# Mutating a minibinder against phosphoribosylpyrophosphate synthetase

The target, a bacterial phosphoribosylpyrophosphate synthetase (possibly one domain of it): MELHAYQTVADAVRDLEKRGFTANFEMIDKKFQAAGSGRTFMSGDLKIVEHYRFEGASDPEELAVVYAIQAVDGTRGNLVDAYGAYANPDLSAFLKDVPISEP

The starting design, a 64-residue minibinder: SSEIKRRIFKLFRSIARDFDIDPELLNAAESKLASVSGDNPRAAWSVFQSFLNGVLREFRRREQ

Predicted complex (target, then binder):
């Protein structure tokens, strides 16, 4: 299996999209959904198959993470989130229930 | 409080730089965040998500 290392969030998203993770997942009003589609997902519908953390070059508080997520309906997509102190609590609570299936 | 907004401002700039987005998209997002109360972290994160959605739509459009 290939190991992936990305310099930026954009590089990770670009590569994930090339590898078929083309949906953009989002959490809005406690609903986890694929942007623009109207499809919502429960945590049991999903698994995290990759993740990549990024730290700002000049500021360690620029903490981002990119997840590659696979849904039971065949949807594959990415989720860009902030991690660390003062993270989005709705998304954090949701992701705690999402199985991790990383190689 | 104001720490959440400060962090999101920094994330906006990092993401805008990483994705080389239209400066007007960044400016609009920063203006919207500036209007959010420091006591409302959920609203601040909602603004972040809206910004990120716009960035990803523009990014995909440019990549075709």
């Amino acid at each position: 299996m290939e190991l992936h290392a990305y310099q930026t969030v954009a590089d990770a998203v670009r590569d994930l999209e090339k590898r078929g993770f083309t949906a953009n997942f989002e959490m809005i009003d406690k609903k986890f959904q694929a942007a623009g589609s109207g499809r919502t997902f429960m945590s049991g519908d999903l698994k995290i198959v990759e993740h990549y953390r990024f730290e700002g070059a000049s500021d360690p508080e620029e903490l981002a993470v990119v997840y590659a997520i696979q849904a039971v309906d065949g949807t594959r997509g990415n989720l860009v989130d902030a991690y660390g102190a003062y993270a989005n609590p709705d998304l954090s609570a949701f992701l705690k229930d999402v199985p991790i299936s990383e190689p | 409080s104001s720490e959440i907004k400060r962090r999101i401002f920094k994330l906006f700039r990092s993401i805008a730089r990483d994705f080389d987005i239209d400066p007007e998209l960044l400016n609009a997002a920063e203006s919207k965040l500036a209007s959010v109360s420091g006591d409302n972290p959920r609203a601040a994160w909602s603004v972040f998500q809206s910004f990120l959605n716009g960035v990803l739509r523009e990014f995909r459009r440019r990549e075709q």

The site spans a target helix bearing V9, A10, V13, R14 and E17, strands bearing N24, E26, V80 and A82, and loops bearing A35, E61, E62 and Y86. The binder meets it with helices 1 and 3. All structures and binding effects here are a model's predictions, and none has been measured.

Each round mutates the current lead, the best design so far.

## Round 1: R7D and F59A

Any binding penalty from R7D with F59A?

Result: Yes, a predicted penalty.

In helix 1, binder R7 lies against target E61 and Y86 and hydrogen-bonds to the A85 backbone. In helix 3, F59 covers target V13 and R14. Aspartate may repel E61, and alanine offers little covering surface. The variant cannot be placed reliably, and either mutation could be responsible.

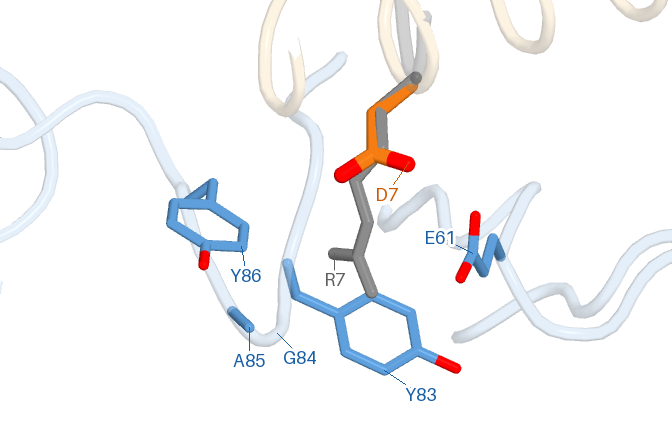
R7D overlaid on the earlier pose near target E61, A85 and Y86, with the old side chain gray, the new one orange and target residues blue. Only one of the repeated predictions is pictured each time, with dashes for its possible hydrogen bonds; only those that persist from model to model count as bonds in the text.

## Round 2: F59Y

What is the net effect on binding of F59Y alone?

Result: A predicted net loss.

Tyrosine adds only a hydroxyl to the ring resting on target V13 and R14, yet the binding pose becomes uncertain. Perhaps a polar tip fits poorly here.

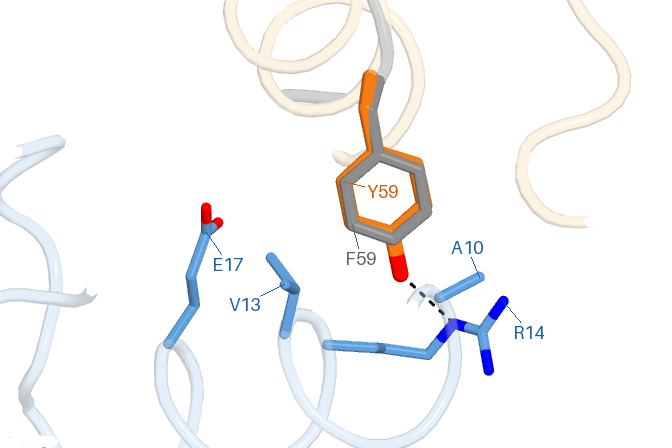
F59Y near target V13, R14 and E17.

## Round 3: I4F, I15F and N53F

Do I4F, I15F and N53F together tend to improve or spoil binding?

Result: They improve predicted binding greatly, and this variant becomes the current lead.

In helix 1, binder I4 touches target Y86, while F4 also reaches A82. I15 has no consistent partner, but F15 settles onto target V9, A10 and V13. In helix 3, F53 trades asparagine's hydrogen bond to target E26 for packing against N24, E26 and A35.

The binder also shifts, bringing its L11 onto target V9 and its R7 onto L63, while R7 loses its bond to A85. Burying more nonpolar surface probably helps, though no single ring can take the credit.

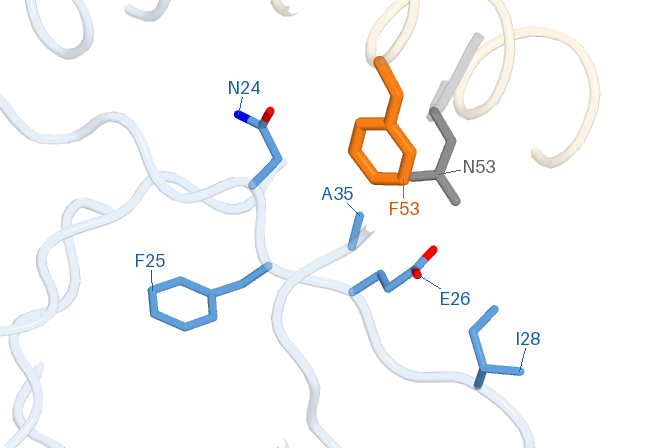
N53F near target N24, E26 and A35.

## Round 4: K10L and D18K

Claim: the K10L, D18K variant binds better than the current lead. Agree or disagree?

Result: Disagree; the prediction is about equal, so neither mutation is kept.

Binder K10 only grazes target E61, whereas leucine rests against it. D18 sits on target A10, close to the like-charged D11, and lysine turns that pairing into a salt bridge. Both changes look helpful, so the contacts don't explain the tie.

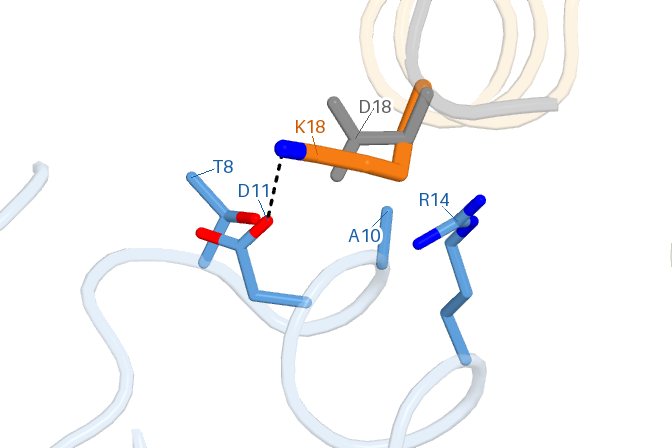
D18K near target A10, D11 and R14.

## Round 5: D18V

Does D18V reduce the binder's affinity?

Result: No, it raises the predicted affinity, and D18V joins the current lead.

Valine removes the negative charge beside target D11 and nestles against A10, D11 and R14. Lysine also removed that charge without a gain, so compact nonpolar packing may matter too, although K10L clouds the comparison.

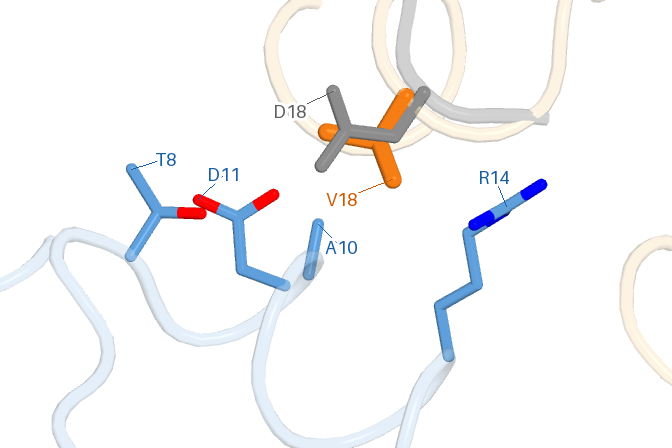
D18V near target A10, D11 and R14.

## Round 6: L11N, F19R and L56V

Is there a binding cost to L11N, F19R and L56V?

Result: Yes, a large predicted cost.

In the current lead, binder L11 contacts target V9 and E61, F19 contacts A10 and R14, and L56 contacts V13 and E17. The replacements are respectively polar, positively charged and shorter. No dependable pose emerges, plausibly because hydrophobic contact with the target helix weakens in several places.

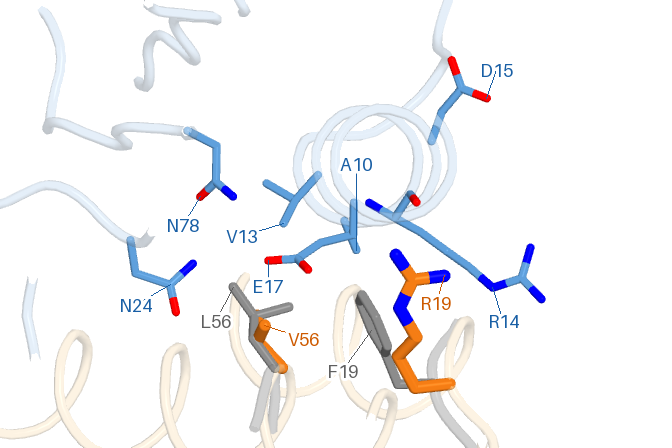
L56V and F19R overlaid on the earlier pose near target A10, V13, R14 and E17.

## Round 7: F15P, Q49T and F53Q

On balance, what do F15P, Q49T and F53Q do to binding?

Result: They bring a large predicted loss.

Of F15's target partners, proline keeps A10 but gives up V9 and V13, and it may distort helix 1. Glutamine at binder position 53 keeps target N24 but loses E26 and A35. Q49T alters a marginal contact, still just brushing target V80. The lost rings are the likelier culprits.

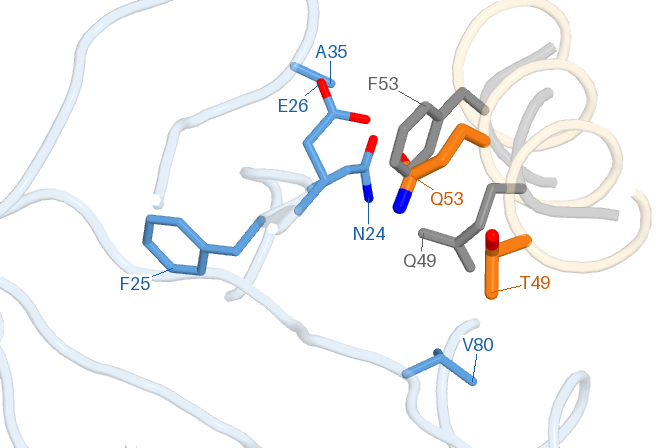
F53Q and Q49T near target N24, E26, A35 and V80.

## Round 8: F19I, W45F and E63F

Would F19I, W45F and E63F help or hurt binding?

Result: They are expected to hurt it badly.

Binder W45 spreads across target V80, D81 and A82, and F19 lies on A10 and R14. Both get smaller replacements, while E63, which hardly reaches target K18, becomes aromatic. The model finds no convincing placement, suggesting that size and shape count as well as hydrophobicity.

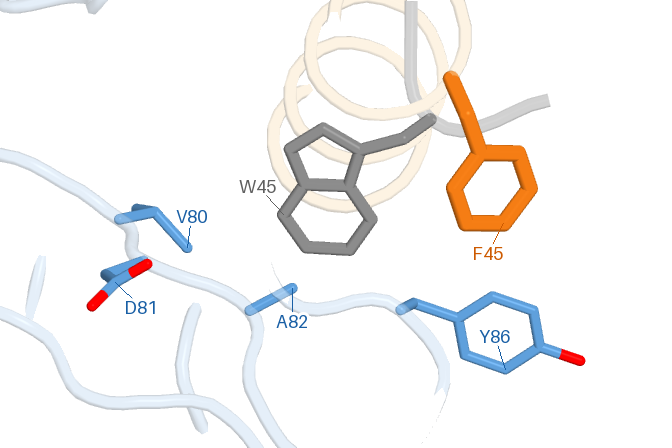
W45F near target V80, D81, A82 and Y86.

## Round 9: S14T

Claim: S14T makes a better binder. Agree or disagree?

Result: Disagree; modelled binding is about the same, and serine stays.

Binder S14 in helix 1 hydrogen-bonds to target E61. Threonine bonds to E62 instead and touches T8. Exchanging one glutamate partner for its neighbor seems an even trade.

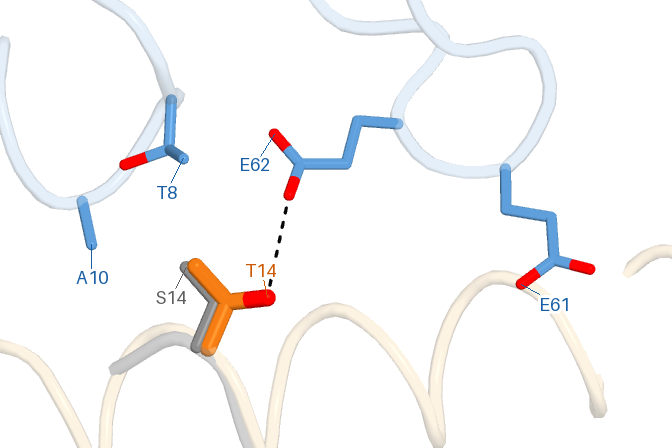
S14T near target T8, E61 and E62.

## Round 10: G38P and S46R

Do G38P and S46R lower affinity?

Result: No, predicted affinity is essentially unchanged, and neither is adopted.

Binder position 38 is in a loop and position 46 in helix 3. Neither engages the target consistently before or after mutation, which probably explains the indifference.

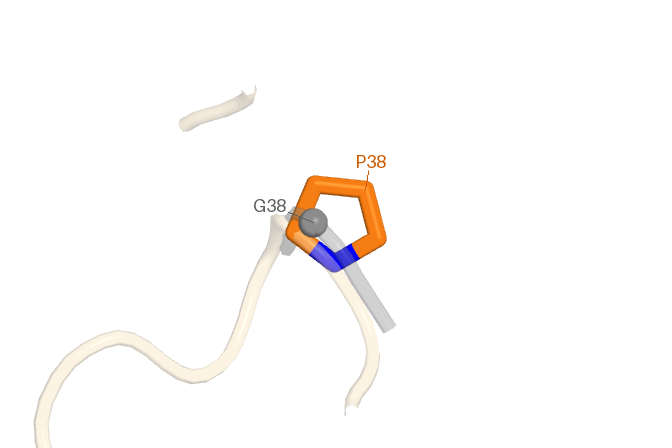
G38P, with no target residue close enough to be drawn.

## Round 11: R7K

Any binding penalty from R7K?

Result: None is predicted, and no bonus either, so arginine stays.

Binder R7 leans on target L63, while lysine leans on E61. Nearby, binder K10 gains a salt bridge to target D59, but binder E3 approaches the like-charged E61. These changes may cancel.

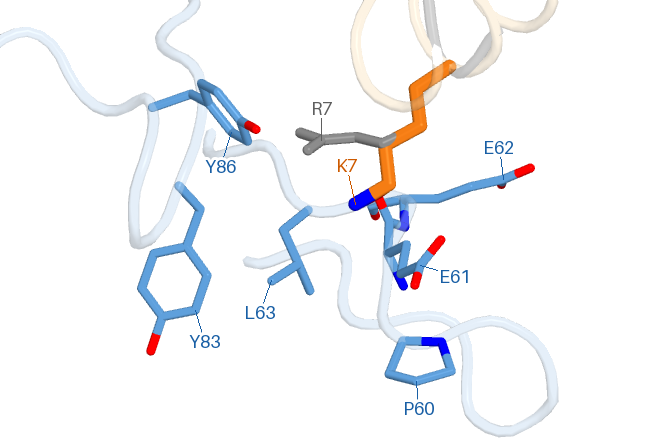
R7K near target E61, L63 and Y86.

## Round 12: F4M and F15N

What is the net effect of F4M with F15N?

Result: A large loss in computed binding.

Flexible methionine replaces the ring on target A82 and Y86, and polar asparagine replaces the ring on V9, A10 and V13. The variant has no trustworthy pose. Asparagine is a poor chemical match for that nonpolar patch, though its effect isn't isolated.

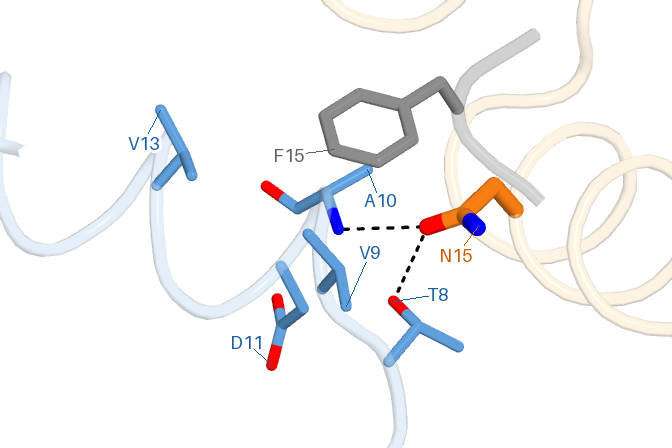
F15N near target V9, A10 and V13.

## Round 13: F4W, L11I and R60K

Do F4W, L11I and R60K tend to improve or spoil binding?

Result: They spoil it considerably in the prediction.

Tryptophan keeps target Y86 but swaps A82 for L63. Isoleucine loses leucine's hold on target V9 and E61. In helix 3, K60 preserves arginine's salt bridge to target E17 and its hydrogen bonds to N24 and the T22 backbone. Suspicion therefore falls on the altered shapes in helix 1.

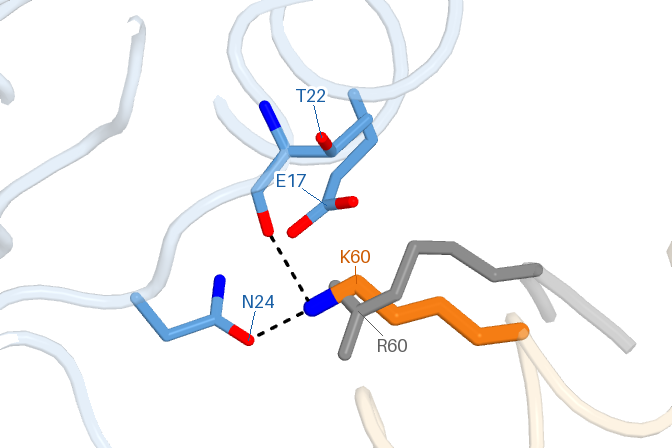
R60K near target E17, T22 and N24.

## Round 14: S14Y, F19R and L52R

Claim: S14Y, F19R and L52R give a better binder. Agree or disagree?

Result: Disagree; the variant is predicted to bind far worse.

A bulky tyrosine replaces the serine bonded to target E61. Arginines replace F19, beside the positive target R14, and L52, on the nonpolar V80. With the pose unresolved, crowding, repulsion and buried charge are all possible causes.

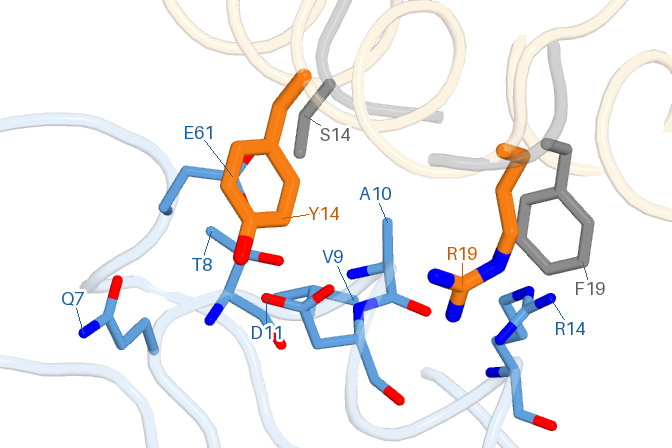
F19R and S14Y overlaid on the earlier pose near target T8, A10, R14 and E61.

## Round 15: K10R and R60S

Does K10R with R60S reduce affinity?

Result: No, predicted affinity rises, and both mutations enter the current lead.

Binder K10 touches target P60, whereas arginine lies against E61, a suitable neighbor for a positive side chain. Serine at 60 gives up the salt bridge to target E17 and the hydrogen bonds to T22 and N24. Helix 3 contacts rearrange: binder L52 gains target N24, F53 leaves N24 and E26 and gains G36, and F59 loses R14.

The polar network at position 60 thus appears dispensable, but which mutation drives the gain is unknown.

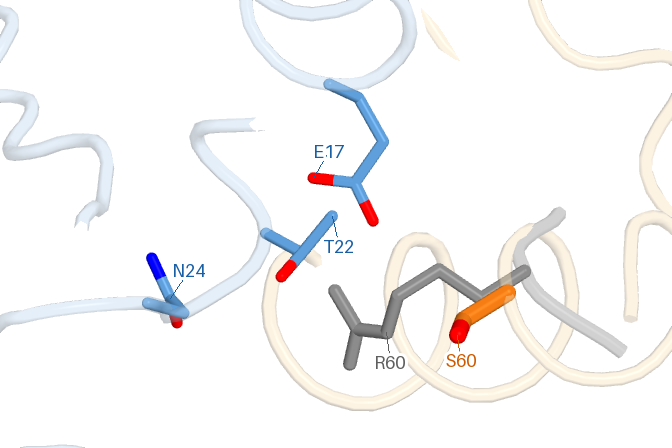
R60S near target E17, T22 and N24.

## Round 16: V18H, F53L and E63Y

Is there a binding cost to V18H, F53L and E63Y?

Result: Yes, a steep predicted one.

Binder V18 fits against target A10, D11 and R14, with a backbone hydrogen bond to R14, and histidine may be too bulky or polar there. Leucine removes the ring from target A35 and G36, while E63 has no lasting contact to lose. The variant cannot be positioned with confidence, so these explanations are tentative.

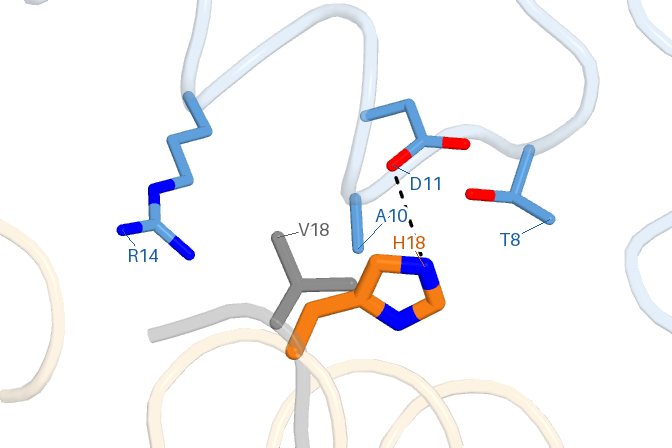
V18H near target A10, D11 and R14.

## Round 17: F53A, L56R and F59K

Where does binding end up with F53A, L56R and F59K?

Result: At a large predicted net loss.

Alanine loses touch with target A35 and G36. Arginine at binder position 56 keeps target N24 but abandons V13, and lysine at 59 gives up the ring's packing on E17 and K18. Both form salt bridges with target E17, which apparently cannot repay the lost packing.

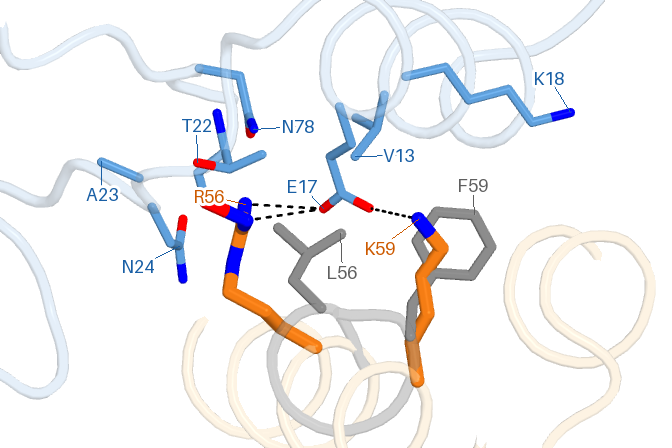
L56R and F59K near target V13, E17, K18 and N24.

## What this target wants from a binder

The best design comes from round 15 and carries I4F, K10R, I15F, D18V, N53F and R60S. It has a confidently modelled interface and is predicted to bind far better than the start.

Its sequence: SSEFKRRIFRLFRSFARVFDIDPELLNAAESKLASVSGDNPRAAWSVFQSFLFGVLREFSRREQ

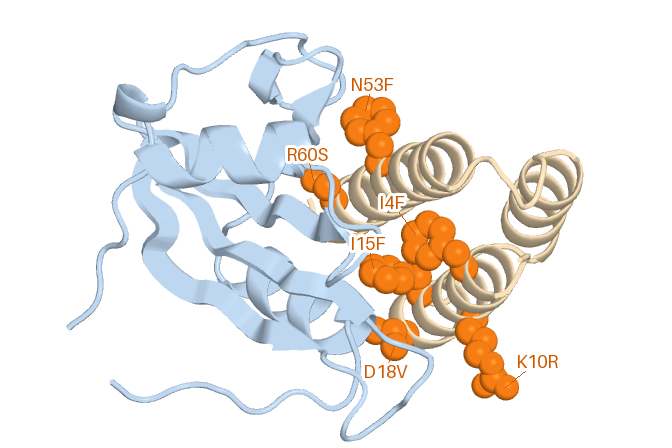
The final complex, with the target pale blue, the binder pale orange and side chains that differ from the start as orange spheres.

On binder helix 1, the predictions favor phenylalanine at 4 against target A82 and Y86, leucine at 11 against V9, and phenylalanines at 15 and 19 along the target helix from V9 to R14. Position 18 does best with a compact valine beside target D11, the one gain traced to a single mutation. Near target E61, they are compatible with positive side chains at 7 and 10 and a small hydroxyl-bearing one at 14.

On helix 3, they favor keeping W45 over target V80 to A82, leucines at 52 and 56 on V80 and V13, and phenylalanines at 53, by A35 and G36, and 59, by E17 and K18. Position 60 can be small.

They disfavor shrinking these hydrophobic residues or making them polar, tyrosine at 59, aspartate beside target D11, and trading packing for salt bridges. Most of this evidence comes from combined mutations, so the overall pattern is firmer than the preference at any one position.